Designing a minibinder against a bacterial methylase

A phenylalanine lies at the heart of this site, amid aromatic rings, prolines and other greasy side chains. It belongs to our target, a bacterial methylase involved in ubiquinone/menaquinone biosynthesis, or possibly one domain of it.

Here is the target: MGLIQKVHDGYVHGRRVHVLADHLAELLPSDASVLDVGCGDGLLASLIQQQRPGITLTGIDVLEREKTHIPVRPFDGQRIPLPDDSVDVVMFVDVLHHTEDPMILLREAVRVARRGVLIKDHTRDGLLAGPRLRFMDYVGNAHHGVVLPYNYWPGDRWRSAFQELELAVRVWRDTLRLYPGPADWIFGSSLHFVAQLELSQVTASQHSVRD

And here is our starting binder, 63 residues long: DREEAKKLFDLFLVASDTGNEEDLEEFAKFYQKVEKDNEDLDDDMRIVLPLMKKFYEFIKSRR

Modelled complex:
């Protein structure tokens, strides 16, 4: 196992996406329909689907691409072009911190999802979180022509947003090990989370007794 | 320069993963090159580069 192969073959690039796919695949229900919002070319979604072949993954993104790993439709970045309660789970991966107001898409996810929302995003928590996050976005982001906002919420802002939307946090995972060894301390620690959120069962129970 | 920052990041990840002397030396050499070539580092680089150096020294000291 040579250094040249590790650097040249993008071993470092591939590690992160596979570790993340493992986290997300674990948290999706069996045989679920899943919408990946802001899915890019769909590589992450396709890796999840390979691990869980019973899950149906489709995506939407603001950028049209010639080749995608899953079916992807364009959308305007604000309204999800699907009816109410039309998919089991809506998933956001590293999308919401690139919006001016994450609540817009989160409200749309609540409208469209029958069961829940799955989020991977950043938390601006811990020492020098801002510069650490911006550096990682600088070296890791697509280079072609899209200038995006970098709107990093701290973890308590995420949790208050979930409360406002009546989303119950079933899983909150903030130790993801996206990076190897000590590098994870700089580029992983305190900066990322995966959250599995549930809506319909809590809301349905409350609707039944509100009278 | 983004390409230099990306290469430095990648070398740091490899060195952090393996901890072996070859990977640590490769990171250290490129780190010095980036410092010399980029005397006018932007604010984020001025914060992150020393952090990577500190952890390189930590990894090396634990060998």
């Amino acid at each position: 196992m040579g250094l040249i192969q590790k650097v040249h073959d993008g071993y470092v690039h591939g590690r992160r996406v596979h570790v993340l796919a493992d986290h997300l695949a674990e948290l999706l229900p069996s045989d679920a329909s899943v919408l990946d919002v802001g899915c890019g070319d769909g590589l992450l979604a396709s890796l999840i689907q390979q691990q869980r072949p019973g899950i149906t993954l489709t995506g939407i993104d603001v950028l049209e691409r010639e080749k995608t790993h899953i079916p992807v439709r364009p959308f305007d970045g604000q309204r999800i072009p699907l009816p109410d309660d039309s998919v089991d789970v809506v998933m956001f991966v590293d999308v919401l911190h690139h919006t001016e107001d994450p609540m817009i898409l989160l409200r749309e996810a609540v409208r469209v999802a029958r069961r829940g929302v799955l989020i991977k995003d950043h938390t601006r928590d811990g020492l020098l979180a801002g510069p650490r996050l911006r550096f990682m976005d600088y070296v890791g982001n697509a280079h072609h022509g899209v200038v995006l906002p970098y709107n990093y919420w701290p973890g308590d802002r995420w949790r208050s947003a979930f409360q406002e939307l009546e989303l119950a946090v079933r899983v909150w995972r903030d130790t993801l090990r996206l990076y190897p060894g000590p590098a994870d301390w700089i580029f992983g620690s305190s900066l990322h989370f995966v959250a599995q959120l549930e809506l319909s069962q809590v809301t349905a129970s409350q609707h039944s007794v509100r009278d | 320069d983004r390409e230099e920052a990306k290469k430095l990041f990648d070398l740091f990840l490899v060195a952090s993963d393996t901890g072996n002397e070859e990977d640590l030396e490769e990171f250290a050499k490129f780190y010095q090159k980036v410092e010399k070539d980029n005397e006018d580092l932007d604010d984020d680089m001025r914060i992150v580069l020393p952090l990577m150096k500190k952890f390189y020294e930590f990894i090396k000291s634990r060998r």

Every structure we will see, and every gain, loss or tie, is a computed estimate, not a measurement.

That phenylalanine is the target's Phe187. Binder helices 1 and 3 both reach it and the nearby Phe135. Helix 1 also spans the target's Tyr138, Pro180 and Tyr11, while helix 3 runs from Pro131 to Trp185. Each mutant is built on the current lead and compared with it.

Mutant 1. Gly19→Gln, in a binder loop, is predicted to bind better. Glycine has no lasting target contact, and glutamine only grazes the target's Pro182. Elsewhere, binder Lys6 settles against the target's Val139. These small changes hardly explain the gain, but Gln19 carries forward.

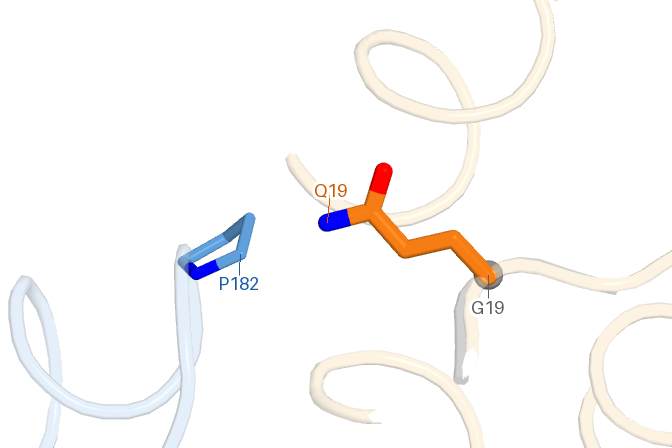
Gly19→Gln beside the target's Pro182, with the old side chain gray, the new one orange and target residues blue. Dashes in these pictures mark polar contacts in a single prediction; the text goes by what most predictions agree on, which may be fewer bonds.

Mutant 2. Arg2→Ser, Lys6→Tyr and Leu13→Ser, all in helix 1, score far below the current lead. Serine 2 loses arginine's side-chain hydrogen bonds to the target backbone, and tyrosine 6 adds contact with the target's His143. Serine 13 touches the target's Tyr11 but abandons Val12, Tyr179 and Pro180. Uncovering that hydrophobic patch is a plausible cost, though we cannot separate the replacements.

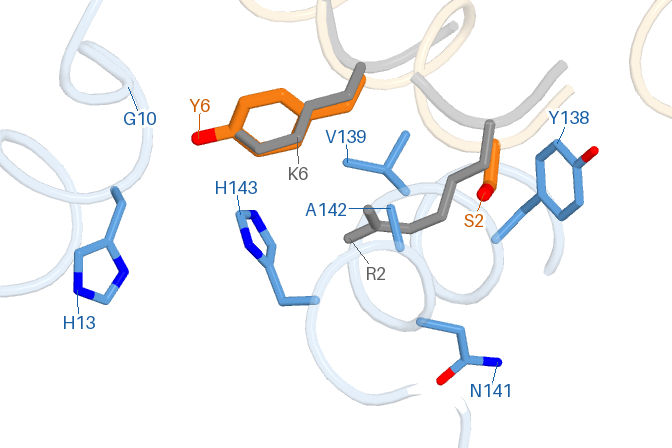
Arg2→Ser and Lys6→Tyr near the target's Tyr138, Val139 and His143.

Mutant 3. With Lys6→Glu, Ile47→Gln and Ile59→Gln, predicted binding is much weaker. Positions 6 and 59 nearly let go of the target's Val139 and Pro182, respectively, and binder Phe58 leaves the target's Trp185. Glutamine 47 still meets the target's Leu128 and Pro131. Polar groups probably suit these greasy surfaces poorly.

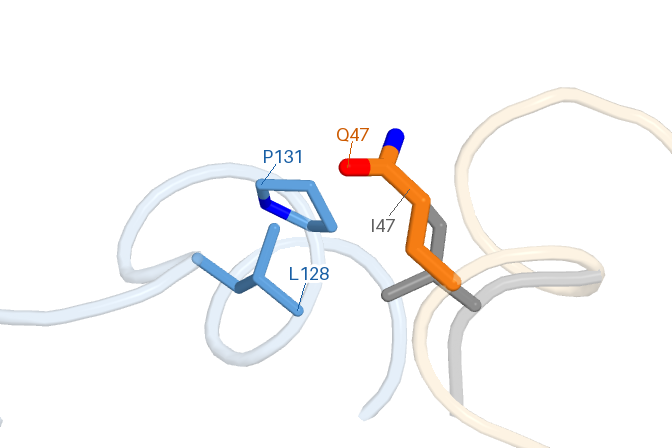
Ile47→Gln with the target's Leu128 and Pro131.

Mutant 4. Arg2→Gln, Phe9→Tyr and Ile59→Met are together predicted to stabilize the complex. Glutamine keeps the hydrogen bonds to the target's Tyr138 and adds contact with Ala142. Tyrosine loses the target's Tyr179 but stays on Phe135, Val139 and Phe187, and methionine stays on Pro182. Binder Leu13 now reaches Phe187, while binder Leu49 and Met52 reach Phe135. Fuller coverage of those rings may be the benefit. No single replacement can claim it, and all three enter the current lead.

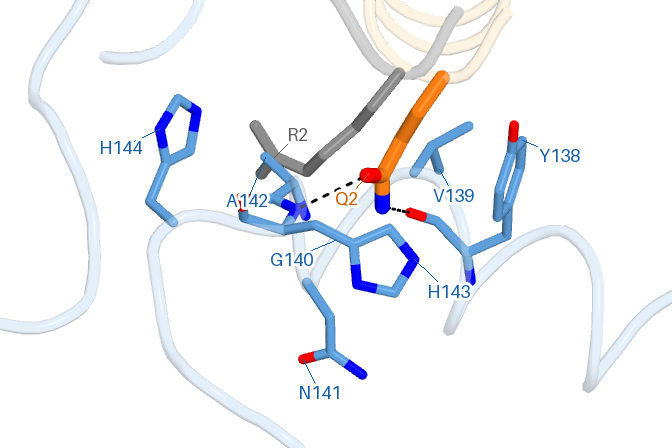
Arg2→Gln beside the target's Tyr138, Asn141 and Ala142.

Mutant 5. Ser16→Leu, in helix 1, is a far poorer predicted binder. The small serine nestles against the target's Pro180 and Ala183, whereas with leucine the binder cannot be placed reliably. I infer that there is too little room here, however well leucine might suit nonpolar neighbours.

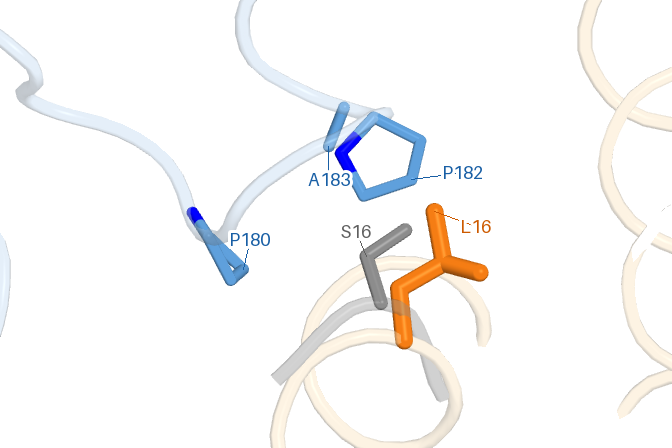
Ser16→Leu with the target's Pro180, Pro182 and Ala183.

Mutant 6. Gln2→Met, Glu3→Gln and Gln19→Ala leave predicted binding about the same. Methionine keeps its main-chain hydrogen bond to the target's Tyr138 and rests against that ring and Ala142, so glutamine's side-chain hydrogen bond looks dispensable. Position 3 has no steady partner either way, and alanine gives up only a faint contact with the target's Pro182. We keep the current lead, as with every tie.

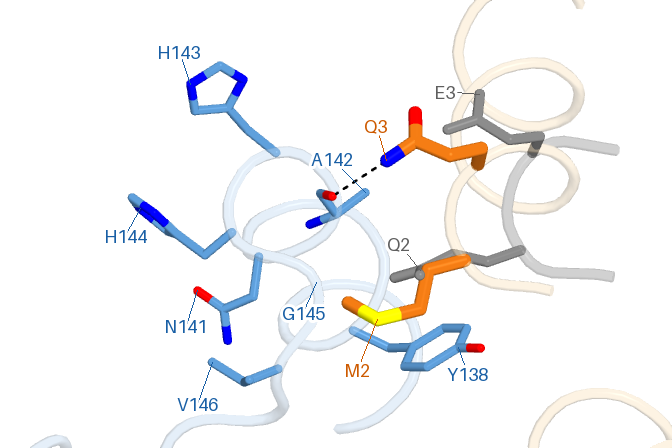
Gln2→Met and Glu3→Gln near the target's Tyr138, Ala142 and His143.

Mutant 7. Glu3→Asp scores level with the current lead. The shorter acid keeps the charge and just brushes the target's Ala142, consistent with a position outside the working interface.

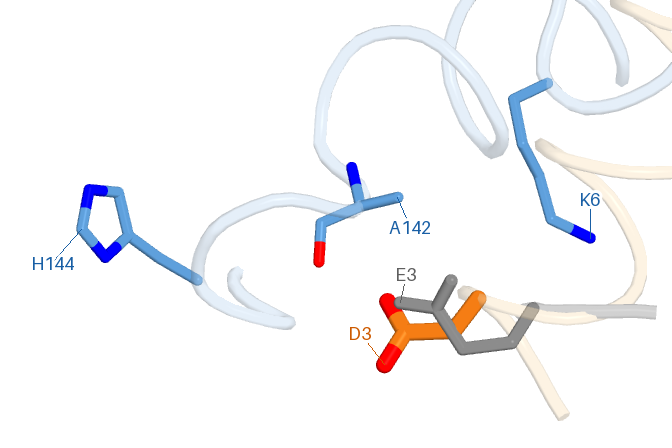
Glu3→Asp near the target's Lys6, Ala142 and His144.

Mutant 8. Phe55→Val, in helix 3, scores above the current lead. Phenylalanine touches the target's Pro182, Trp185 and Ile186, and valine keeps Pro182 and Ile186. Meanwhile binder Leu13 gains the target's Pro180 and binder Met52 gains Ile186, although binder Leu49 slips off Phe135. Perhaps a smaller hydrophobic group lets the surrounding side chains seat better. Val55 carries forward.

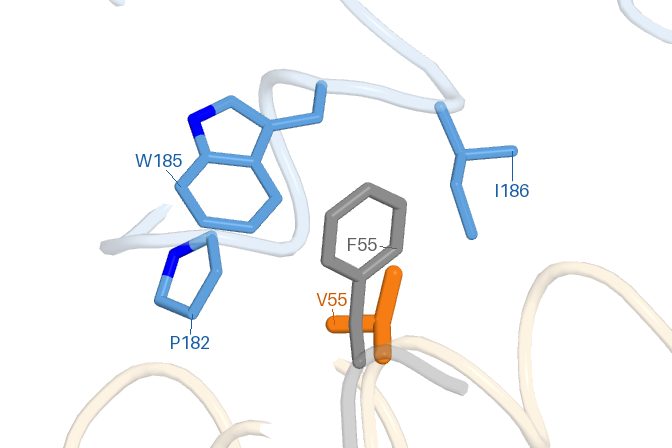
Phe55→Val with the target's Pro182, Trp185 and Ile186.

Mutant 9. Ser16→Ile, Asp44→Asn and Phe58→His are predicted to destabilize the complex. Isoleucine adds contact with the target's Pro182, but brings bulk where leucine fared badly. Asparagine trades a salt bridge with the target's Arg134 for a hydrogen bond, and histidine loses phenylalanine's contact with the target's Trp185. Any of these could contribute.

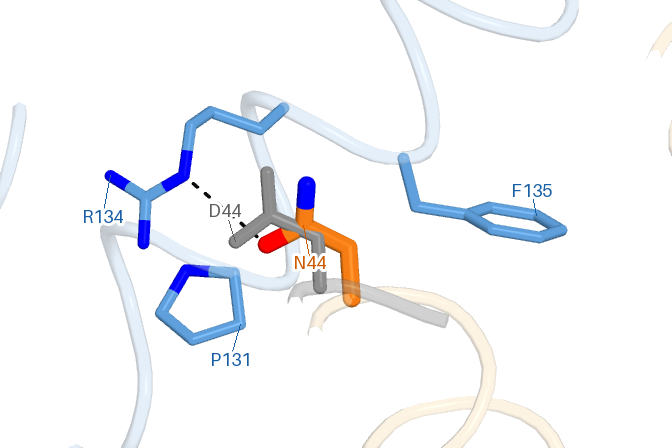
Asp44→Asn with the target's Pro131, Arg134 and Phe135.

Mutant 10. Ala5→Leu, Glu39→Pro and Leu49→Ala make no clear difference to predicted binding. Leucine 5, like alanine, lies against the target's Tyr138. Loop position 39 stays off the target, and position 49 loses only a glancing touch on Phe135. Binder Met45 gains contact with Tyr138 as binder Gln2 loses its main-chain bond to it, so small effects may cancel.

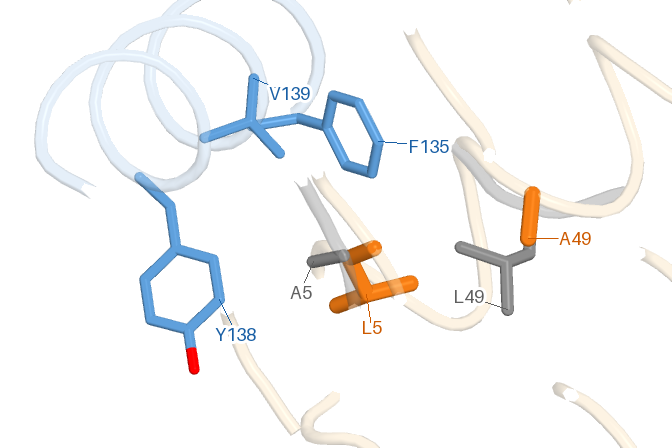
Ala5→Leu and Leu49→Ala near the target's Phe135, Tyr138 and Val139.

Mutant 11. Glu35→Met, in helix 2, is neither a better nor a poorer predicted binder. Neither side chain engages the target, and a renewed contact between binder Leu49 and the target's Phe135 brings no evident benefit.

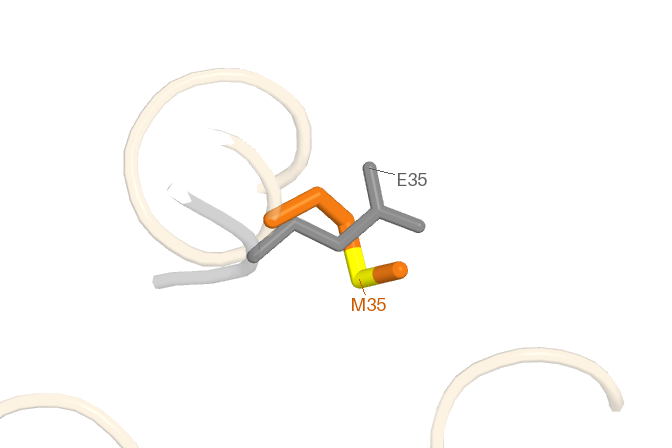
Glu35→Met, with no target residue close enough to draw.

Mutant 12. Lys6→Met, Phe12→Lys and Phe58→Val are predicted to bind far worse, and yield no trustworthy model of the complex. In the current lead, Lys6 forms a salt bridge with the target's Asp9, Phe58 meets Trp185, and Phe12 covers Ala183, Ile186 and Phe187. A charge on that last hydrophobic patch is my main suspect, but it is not tested alone.

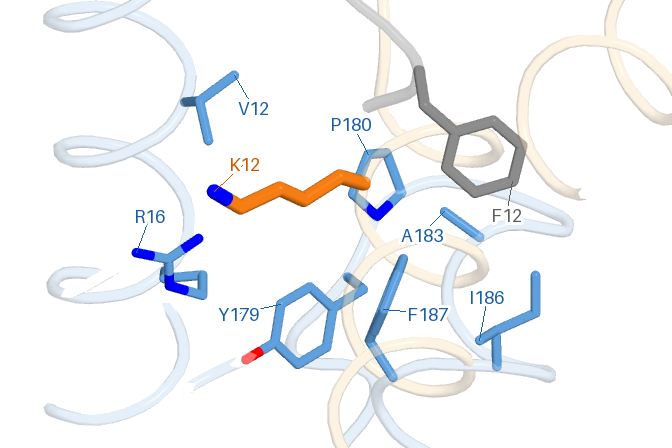
Phe12→Lys laid onto the earlier design's pose, near the target's Ala183, Ile186 and Phe187.

Mutant 13. Ala5→Leu, Asp10→Lys and Asp17→Leu score about even with the current lead. Leucine 5 again meets the target's Tyr138. Lysine removes a like-charge pairing with the target's Asp9 but loses a hydrogen bond to Gln5. Leucine 17 keeps contact with the target's Tyr11 and Pro180 without aspartate's hydrogen bond to Tyr11. These polar contacts are either minor or offset by the other changes.

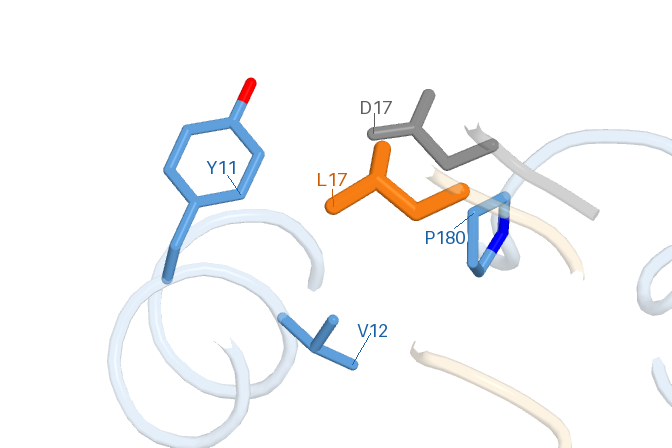
Asp17→Leu with the target's Tyr11, Val12 and Pro180.

Mutant 14. For Tyr9→Arg, Val14→Ile and Met52→Gln, predicted binding is weaker. Arginine loses the target's Val139 and glutamine loses Phe135, while isoleucine stays against His8 as valine does. Both polar newcomers still touch the target's Phe187, which suggests that contact alone is not enough and that the centre needs hydrophobic partners.

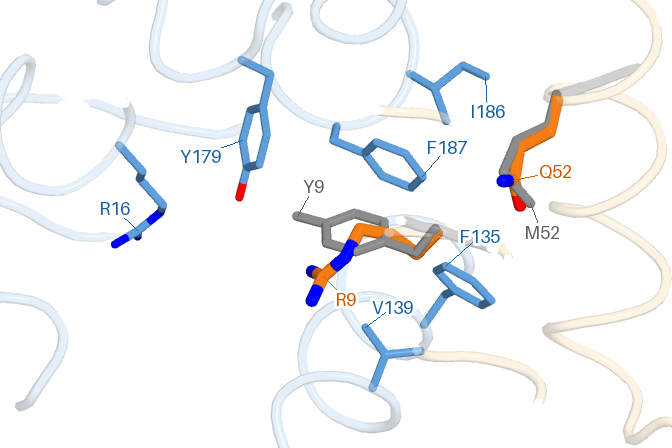
Tyr9→Arg and Met52→Gln near the target's Phe135, Val139, Ile186 and Phe187.

Mutant 15. Glu26→Ile, in helix 2, leaves the predicted stability of the complex essentially unchanged. Glutamate only skims the target's Ile4 and His8, and isoleucine holds neither, so little seems to be at stake.

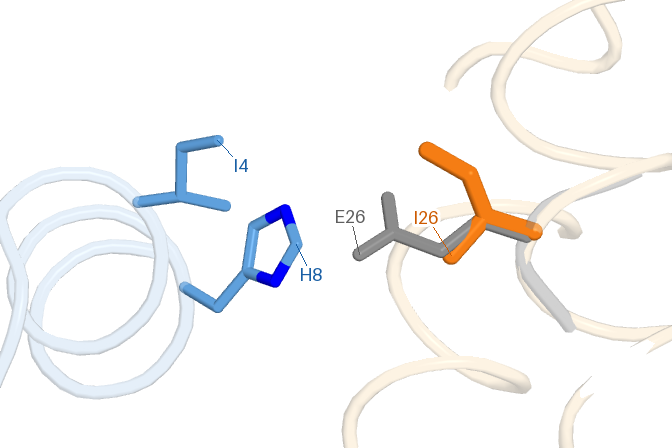
Glu26→Ile near the target's Ile4 and His8.

Mutant 16. Val14→Ile, now alone, is an equally good predicted binder. The slightly larger side chain exchanges the target's His8 for Val7. This points to positions 9 and 52 as the likelier trouble in mutant 14.

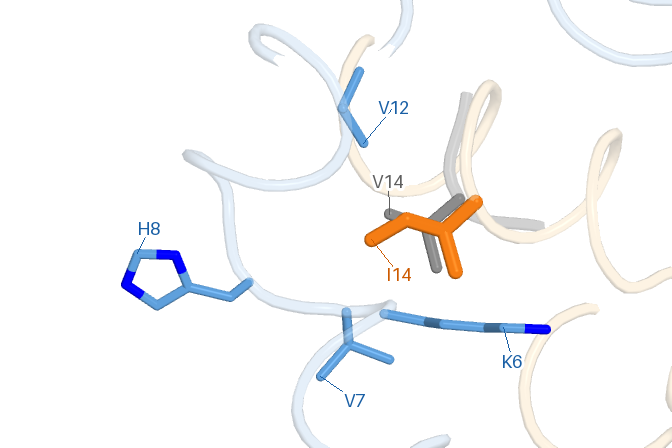
Val14→Ile with the target's Val7, His8 and Val12.

Mutant 17. Lys6→Ala, Lys7→Glu and Leu51→Met are predicted to bind about as well as the current lead. Alanine keeps the target's Val139 but loses Ala142 and the Asp9 salt bridge, and glutamate drops a marginal contact with the target's Gln5. Methionine extends from the target's Ile186 to Leu128 and Arg132. Either the salt bridge matters little or that added reach compensates.

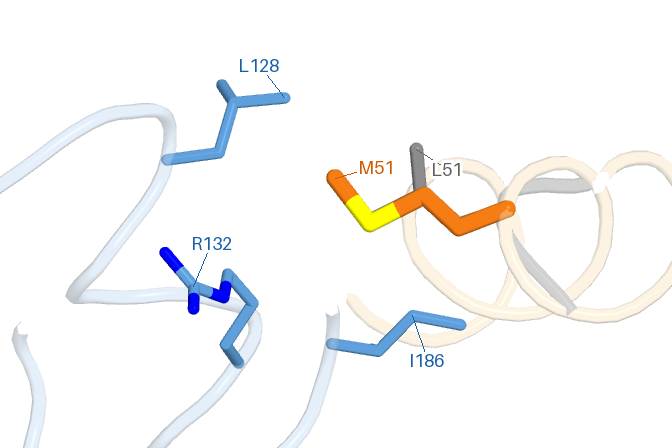
Leu51→Met with the target's Leu128, Arg132 and Ile186.

Mutant 18. Leu13→Tyr, Asp17→Asn and Leu51→Val score below the current lead. Each keeps its partners on the target: Val12, Tyr179 and Pro180 for tyrosine, Tyr11 and Pro180 for asparagine, and Ile186 for valine. Binder Val48 leaves the target's Phe187, but other contacts appear, so the contacts offer no clear explanation.

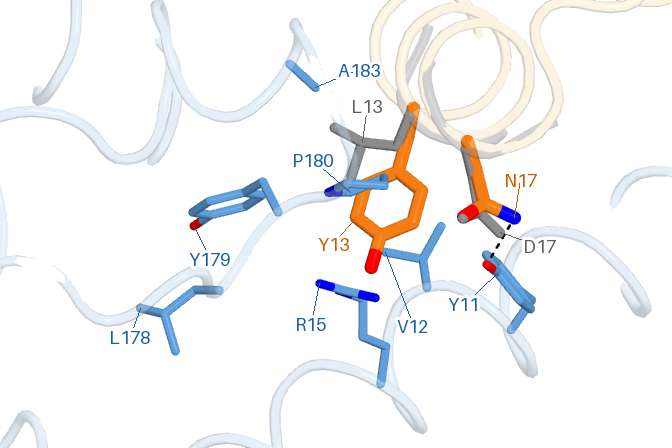
Leu13→Tyr and Asp17→Asn near the target's Tyr11, Val12, Tyr179 and Pro180.

The best design overall is mutant 8, which combines Arg2→Gln, Phe9→Tyr, Gly19→Gln, Phe55→Val and Ile59→Met. It is predicted to bind far better than the start, with a confidently modelled interface.

Its sequence is: DQEEAKKLYDLFLVASDTQNEEDLEEFAKFYQKVEKDNEDLDDDMRIVLPLMKKVYEFMKSRR

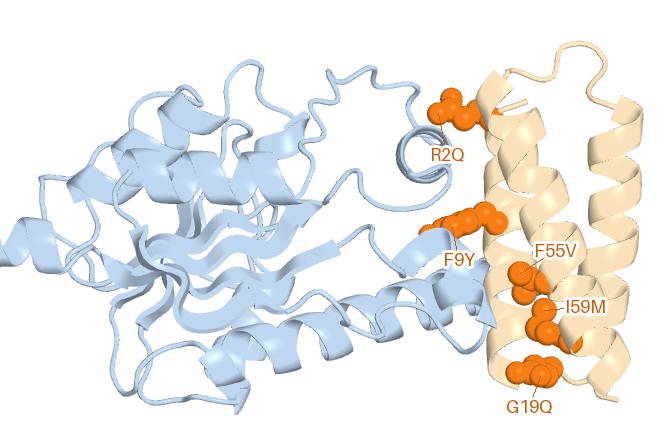
The final complex, with the target pale blue, the binder pale orange and side chains that differ from the start shown as orange spheres.

So what does this target want? The predictions favor a hydrophobic cover over its Phe135, Ile186 and Phe187, supplied by binder Tyr9, Phe12, Met45, Val48, Met52 and a leucine or methionine at 51. Around that centre, the best design places Leu13 against the target's Val12, Tyr179 and Pro180, Ile47 against Leu128 and Pro131, Phe58 against Trp185, and Met59 against Pro182. At the rim, binder Gln2 lies along the target's Tyr138, and binder Asp44 pairs with Arg134. Much of this evidence comes from grouped replacements, so individual roles remain inferences.

The clearest single-replacement lessons concern size. The predictions favor a small serine at binder position 16, facing the target's Ala183, and valine over phenylalanine at 55. They also prefer glutamine to glycine at 19, for unclear reasons, and tolerate the changes tried at 3, 14, 26 and 35. What they suggest avoiding is bulk at 16, and charged or strongly polar side chains on the hydrophobic face.